A phenylalanine on a strand of the target, a DUF1311 domain-containing protein from Pseudomonadota, sits among nonpolar side chains near an acidic loop. A nanobody (VHH) is modelled against this surface. All structures and effects on binding described here are computational predictions, presumably reasonable but not measured.

Target: MTAALVGGTALAAEPSGPSFSCARVEPGGIERMICTDPALSALDRKLAGVYGEAARKVKNEHPPSLKAEQRGWIKGRNDCWKAADQRACVEEQYRLRIAELQARYRLVPAIGPVRFACDGHAANALTATFFETDPPTMIAERGDAVSLMIGQPAASGARYQGRNESFWEHQGEARVTWGYGAPEMTCRKAP

Starting nanobody: QVQLVESGGGLVQPGGSLRLSCAASGFTSSMNPMGWYRQAPGKQRELVARFLFSLLTKYADSVKGRFTISGDNAKNTVYLQMNSLKPEDTAVYYCNARRPDLGSVSDLYDYWGQGTQVTVSS

Predicted structure:
Amino acid sequence: MTAALVGGTALAAEPSGPSFSCARVEPGGIERMICTDPALSALDRKLAGVYGEAARKVKNEHPPSLKAEQRGWIKGRNDCWKAADQRACVEEQYRLRIAELQARYRLVPAIGPVRFACDGHAANALTATFFETDPPTMIAERGDAVSLMIGQPAASGARYQGRNESFWEHQGEARVTWGYGAPEMTCRKAP
Amino acid sequence: QVQLVESGGGLVQPGGSLRLSCAASGFTSSMNPMGWYRQAPGKQRELVARFLFSLLTKYADSVKGRFTISGDNAKNTVYLQMNSLKPEDTAVYYCNARRPDLGSVSDLYDYWGQGTQVTVSS
Repeated sequence: MTAALVGGTALAAEPSGPSFSCARVEPGGIERMICTDPALSALDRKLAGVYGEAARKVKNEHPPSLKAEQRGWIKGRNDCWKAADQRACVEEQYRLRIAELQARYRLVPAIGPVRFACDGHAANALTATFFETDPPTMIAERGDAVSLMIGQPAASGARYQGRNESFWEHQGEARVTWGYGAPEMTCRKAP
Repeated sequence: QVQLVESGGGLVQPGGSLRLSCAASGFTSSMNPMGWYRQAPGKQRELVARFLFSLLTKYADSVKGRFTISGDNAKNTVYLQMNSLKPEDTAVYYCNARRPDLGSVSDLYDYWGQGTQVTVSS
């Protein structure tokens, strides 16, 4: 290669592999798949950057949860060997984790917070913040409880689903469940 | 290939109405923030209205009460109903959609239409 590469026509660096070493990964395993698939490697590099930014924001967190959660997430990603479509499983795990960290640690633009009064009572309040992530996310707060919810396909309006919570806006009104087995509330925007 | 196609611009007298439409294609998600911006000659492009879903809309102060943004997330389409038009509303109106940039931790990438001219004059 000649010195004609002197900065004038620098191509973007070729995508490298993932953020982890591929030298010792198990043959036929999930990490090997990530290493040999440029799109999955790119998702891994993005997650590493997102994790790094989140870690910088919470350096004094107590109890420290981000690092332990990330180790658990990696184990869960590697459990994709159990899936019928392993590649789709891995890709989905990356997309969801990236969006989760971006929302939880406020790494992307947000809309809100928006206050809601539920079942006609201002004291029955819920506060929601919506994040420009892919998939879309929101964080809802009710009293001291917090729920991160993931956007879902819907025929109309906007629908989000958390672990035991749901939020579905339709025609200016939100239907909310808060907790396992909880009755549905009708919520409207409040000042 | 993401594409935004605007329609509905034109010439109208003060006090008149127009309805702008924007259809987006090439997105993999049906819930993308969309909006309208405008740019008058010699001025910077400015936000007119943004739409995420019917409970989450935002308007520039200069158009509140006169303009209504709405949309159909399943079709990636947004509409701007413009009533009580004034000469100062004359501008090129641009449809906008935003997506996370894969190559960035936090940046969003804006997609723009080619624009549709709205002219309000007697």

Numbering is sequential along each chain, not an antibody scheme. The binder's CDR2 covers that phenylalanine, target Phe130, while CDR3 meets the target's Glu132 to Asp134 loop. All substitutions are in the binder, and each mutant is compared with the parent, the best design so far.

In CDR3, p.Arg99Gln/p.Leu108Ile replaces an arginine salt-bridged to target Asp134 and a leucine lying against target Pro109 and Glu132. The mutant comes out ahead in the prediction and becomes the parent. Gln99 has no stable partner, Ile108 keeps only Pro109, and binder Ser29 reaches Asp134, while binder Arg50 loses its bridge to Glu132. These contacts do not explain the gain.

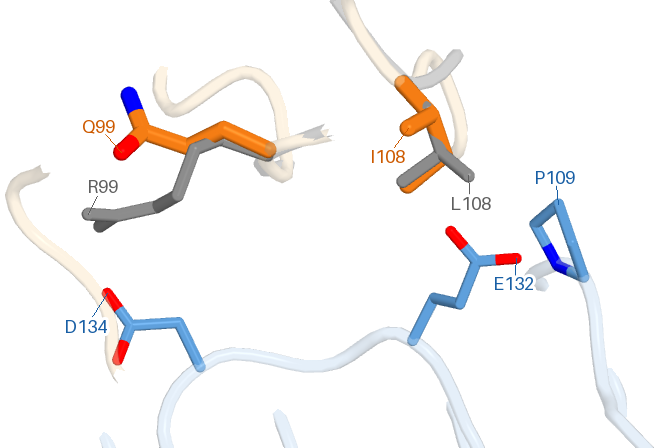
Substitutions p.Arg99Gln/p.Leu108Ile, with old side chains gray, new ones orange, and target Pro109, Glu132 and Asp134 blue. Throughout, dashed lines are the polar contacts of just the one model drawn; a bond that most other predictions lack is treated as absent in the text.

Mutant p.Leu56Val/p.Thr57Gln/p.Ile108Leu shortens a CDR2 leucine touching target Ile111 and Phe130, changes its unengaged neighbour, and reverts the isoleucine on target Pro109. The prediction puts it ahead, and all three substitutions carry forward. In a shifted pose, Val56 adds target Val114, Gln57 hydrogen-bonds to target Lys189, and binder Leu108 and Arg50 regain target Glu132. Valine may fit the nonpolar patch more snugly, though its effect is not isolated.

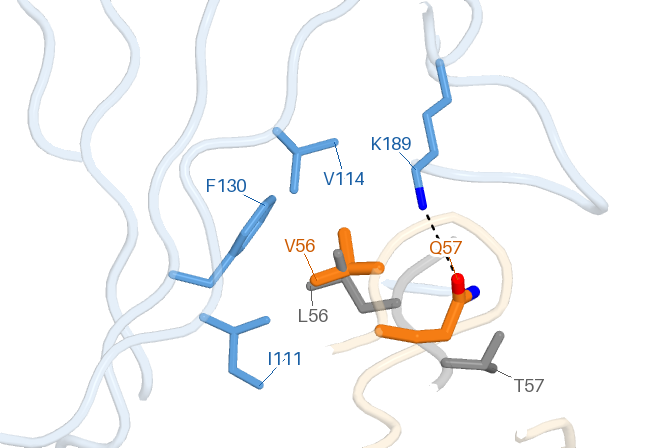
Substitutions p.Leu56Val/p.Thr57Gln beside target Ile111, Val114, Phe130 and Lys189.

CDR2 Leu55 rests against target Phe116, Glu169, Gly172 and Glu173, its backbone hydrogen-bonded to target Lys189. With p.Leu55Tyr, the design falls far behind in the prediction. No reliable binding arrangement emerges, suggesting that a long ring with a hydroxyl fits poorly where leucine sits.

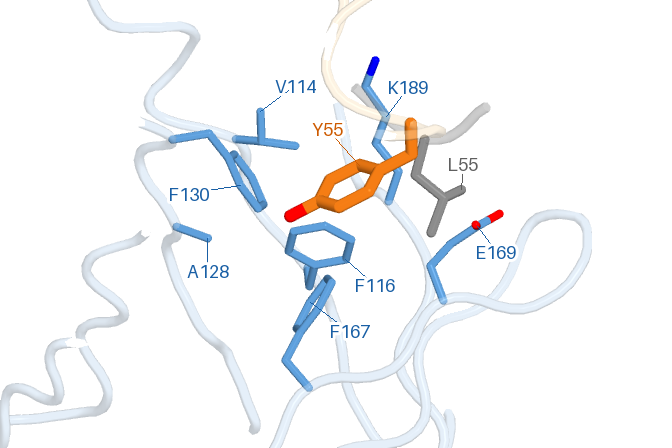
Substitution p.Leu55Tyr overlaid on the parent's pose, near target Phe116, Glu169 and Lys189.

Mutant p.Ser54Ala/p.Leu55Pro/p.Ser106Thr changes the same leucine, a serine hydrogen-bonded to target Glu169, and a CDR3 serine grazing target Lys46. It comes out far behind and cannot be placed with confidence. Alanine lacks the bonding hydroxyl, and proline may distort CDR2.

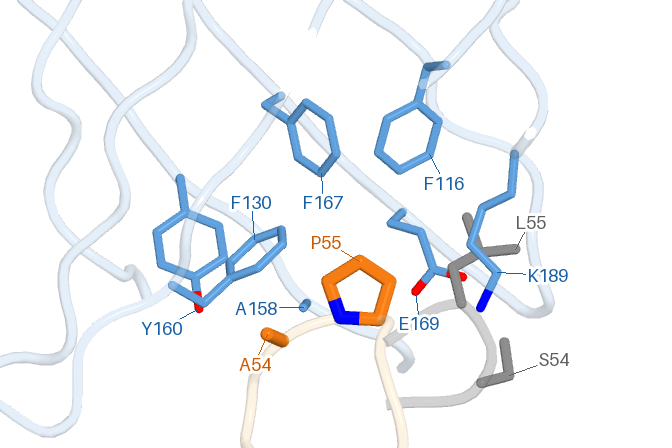
Substitutions p.Ser54Ala/p.Leu55Pro with target Phe116, Glu169 and Lys189.

In p.Leu55Gly/p.Asp101Asn/p.Leu102Glu, the leucine on target Phe116 changes along with two CDR3 residues lacking stable contacts. The prediction leaves this mutant far behind, its position uncertain. Losing leucine's packing is a plausible cause, although the CDR3 changes could contribute.

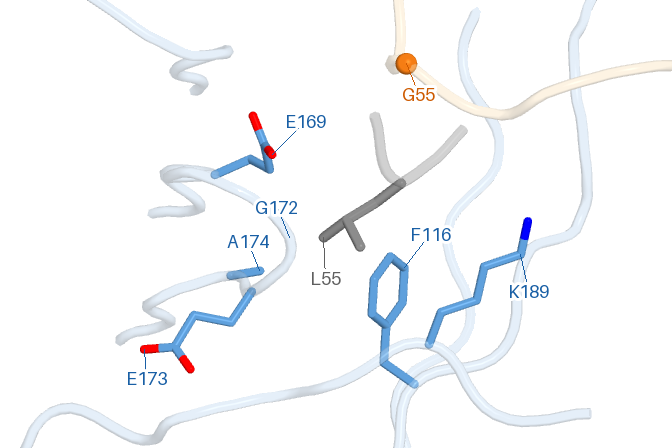
Substitution p.Leu55Gly in the parent's pose, facing target Phe116, Gly172 and Glu173.

Mutant p.Phe53His/p.Asp107Gly alters a CDR2 ring nestled among target Phe130, Ala158, Tyr160, Phe167 and Glu169, and a CDR3 aspartate salt-bridged to target Lys46. It lands far behind the parent, with no dependable model of the complex. Histidine is probably too polar for this largely aromatic cluster, and glycine cannot keep the bridge.

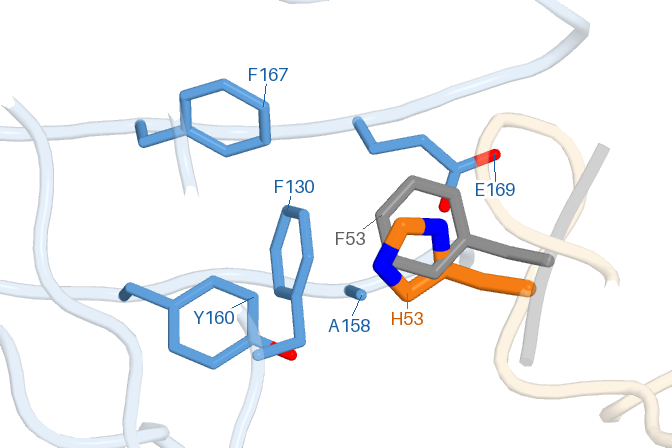
Substitution p.Phe53His among target Phe130, Tyr160 and Phe167.

With p.Ser30Lys/p.Leu52Glu/p.Phe53Arg, charges replace an unengaged CDR1 serine and two CDR2 residues touching target Phe130. The predicted result is far behind, and the pose is unresolved. Burying charged groups against a nonpolar surface is likely costly.

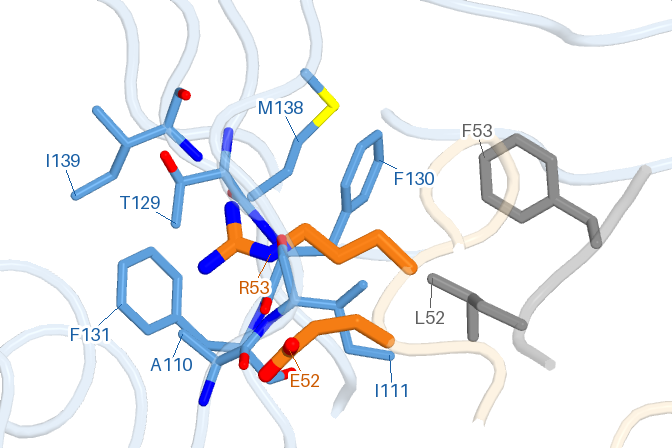
Substitutions p.Leu52Glu/p.Phe53Arg laid onto the parent's pose, near target Ile111 and Phe130.

Mutant p.Met31Leu/p.Val56Leu exchanges a CDR1 methionine on target Pro136 and Tyr160, and the valine on target Ile111, Val114 and Phe130. It comes out far behind in the prediction. Leu31 adds target Gly151 and Ala158, but Leu56 loses Val114. The pose shifts, and despite some new contacts elsewhere, binder Arg50 and Asp107 lose their bridges to target Glu132 and Lys46. Those losses may outweigh the added packing.

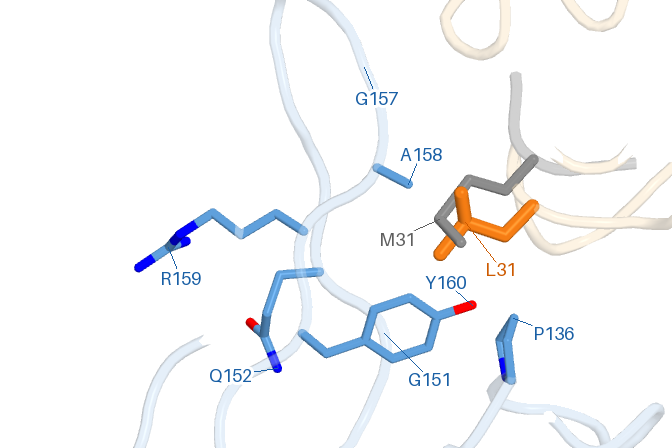
Substitution p.Met31Leu beside target Pro136, Gly151, Ala158 and Tyr160.

In p.Arg50Tyr/p.Leu55Phe/p.Val105Ala, the outgoing residues respectively bridge to target Glu132, lie against target Phe116 and touch target Ala42. This mutant ends far behind, without a trustworthy pose. Both the lost charge pair and a bulky ring at binder position 55 could be responsible.

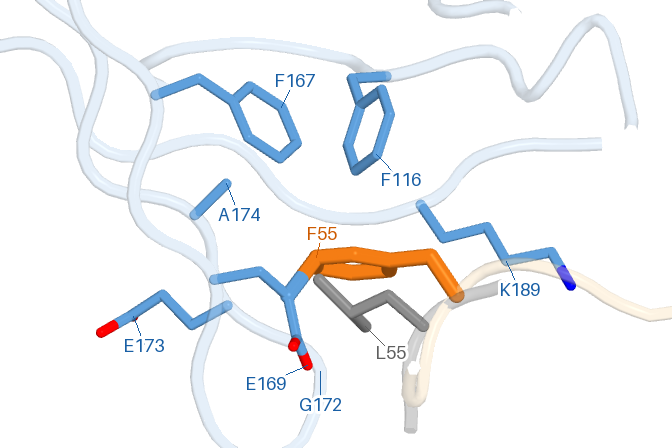
Substitution p.Leu55Phe near target Phe116, Glu169 and Lys189.

Substitution p.Ser106Gly removes the CDR3 side chain that grazes target Lys46. It comes out ahead in the prediction and is kept. Gly106 brushes target Leu43, Lys46, Ile98 and Gln102 only lightly, so the benefit may come from letting the loop settle beside the target's helices.

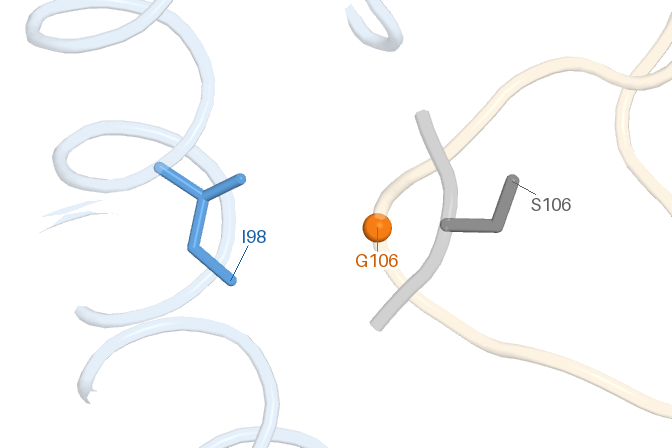
Substitution p.Ser106Gly near target Ile98, with the old binder laid onto the new pose.

Mutant p.Phe53Asp/p.Leu55Tyr/p.Val56Trp replaces CDR2 residues that together cover target Ile111, Val114, Phe116, Phe130 and Phe167. The prediction sets it far behind and finds no convincing placement. Aspartate would face nonpolar rings and the like-charged target Glu169, while the larger aromatics probably crowd the interface.

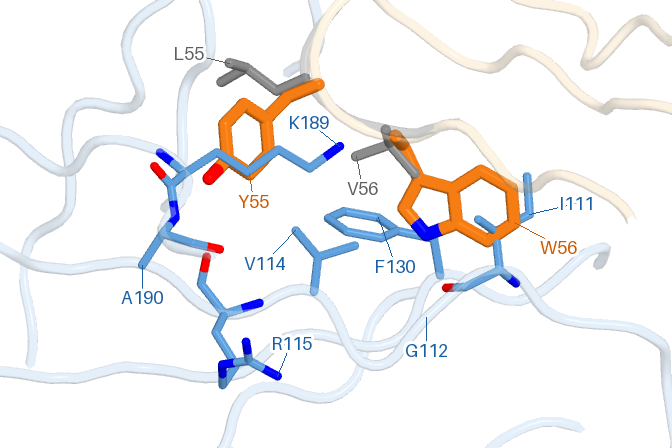
Substitutions p.Leu55Tyr/p.Val56Trp in the parent's pose, with target Ile111, Val114 and Phe130.

In p.Pro33Phe/p.Phe53Asp, a CDR1 proline against target Glu132 changes together with the ring on target Phe130 and Phe167. The design drops far behind, and its docking is uncertain. Aspartate again seems ill suited, though added bulk in CDR1 may also interfere.

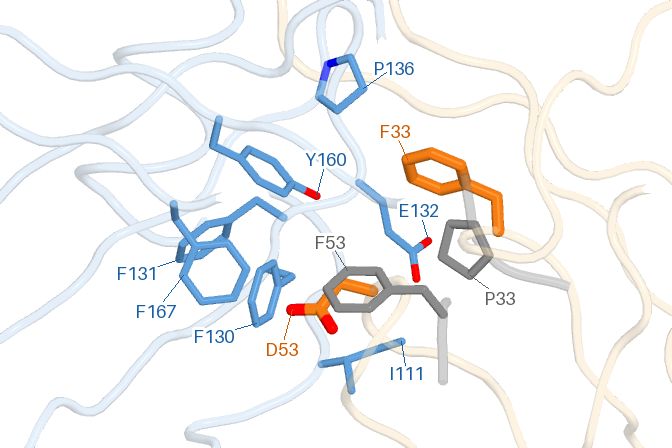
Substitutions p.Pro33Phe/p.Phe53Asp overlaid on the parent's pose, beside target Phe130, Glu132 and Phe167.

Binder Leu108 now lies along target Glu132, Thr133 and Asp134, and p.Leu108Ile changes only its branching. The mutant comes out far behind in the prediction. Ile108 keeps Thr133 and Asp134 but loses Glu132, while the backbone of binder Gly106 gains a hydrogen bond to target Lys46. Leucine may follow the acidic loop better in this pose. The earlier gain with isoleucine could reflect the accompanying p.Arg99Gln or a different pose.

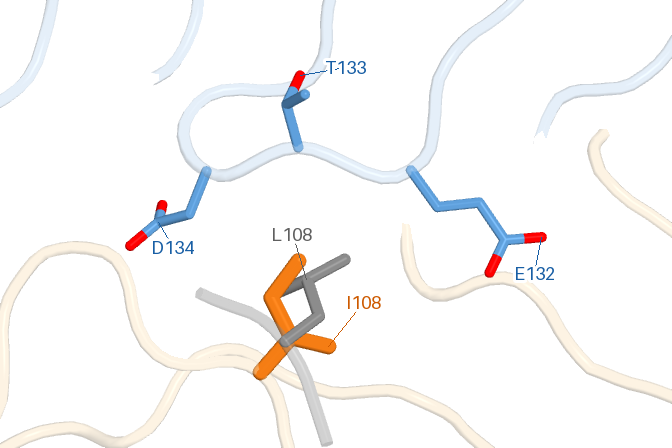
Substitution p.Leu108Ile along target Glu132, Thr133 and Asp134.

Mutant p.Phe53Ala/p.Arg98Leu removes the ring on target Phe130 and a CDR3 salt bridge to target Glu132. It falls far behind, with no clear binding geometry. An emptied aromatic cluster, a lost charge pair or both could account for this.

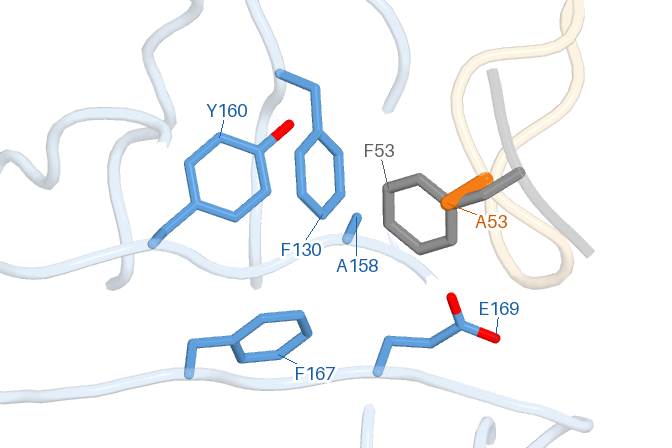
Substitution p.Phe53Ala facing target Phe130, Tyr160 and Phe167.

In p.Leu55Met/p.Leu108His, the leucines on target Phe116 and on the target's acidic loop are exchanged. The prediction places this mutant far behind and leaves its orientation in doubt. Flexible methionine and polar histidine may each reproduce leucine's fit poorly.

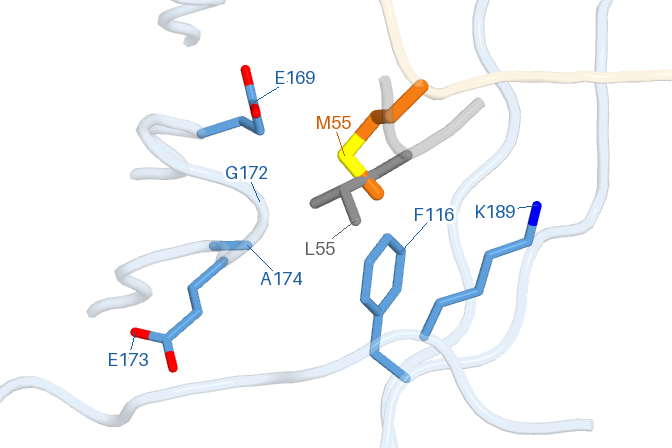
Substitution p.Leu55Met in the parent's pose, near target Phe116, Glu169 and Glu173.

Mutant p.Gln99Ala/p.Asp101Ser shrinks two CDR3 residues that have no lasting target contact. It comes out ahead in the prediction, and both substitutions are retained. Neither new residue engages the target steadily, so direct contacts do not explain the improvement.

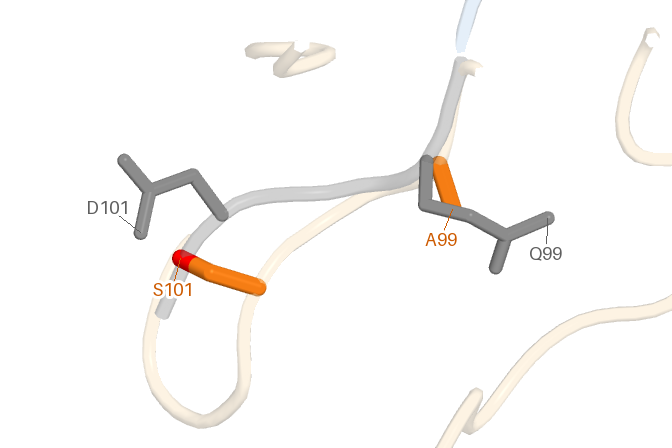
Substitutions p.Gln99Ala/p.Asp101Ser, with no target residue close enough to draw.

This mutant is the best overall, far ahead of the start in the prediction and with a confidently modelled interface. It carries p.Leu56Val/p.Thr57Gln/p.Arg99Ala/p.Asp101Ser/p.Ser106Gly.

Final nanobody: QVQLVESGGGLVQPGGSLRLSCAASGFTSSMNPMGWYRQAPGKQRELVARFLFSLVQKYADSVKGRFTISGDNAKNTVYLQMNSLKPEDTAVYYCNARAPSLGSVGDLYDYWGQGTQVTVSS

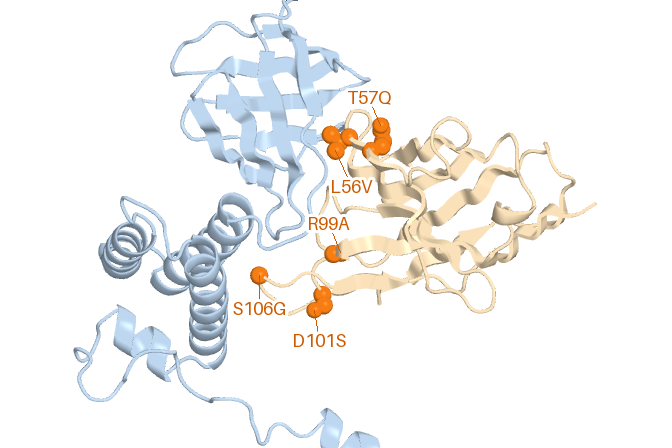
The final complex, with the target pale blue, the binder pale orange and side chains that differ from the start as orange spheres.

The predictions favor a closely fitted nonpolar CDR2: binder Phe53 among target Phe130, Tyr160 and Phe167, Leu55 against target Phe116, Leu52 on target Phe130, and compact Val56 on target Ile111 and Val114. Binder Met31 extends this packing to target Pro136 and Tyr160. Polar partners surround it, with binder Arg50 and Arg98 bridging to target Glu132, Ser54 hydrogen-bonding to target Glu169, and Asp107 pairing with target Lys46. In CDR3, they favor Leu108 along the acidic loop, glycine at 106 and, as a pair, small residues at 99 and 101.

Single substitutions argue against tyrosine at binder position 55 and, in the later pose, isoleucine at 108. Combined mutants, which assign blame less surely, also disfavor the other replacements tried for Leu55, polar, charged or small residues in place of Phe53, and removal of the salt bridges to target Glu132 and Lys46.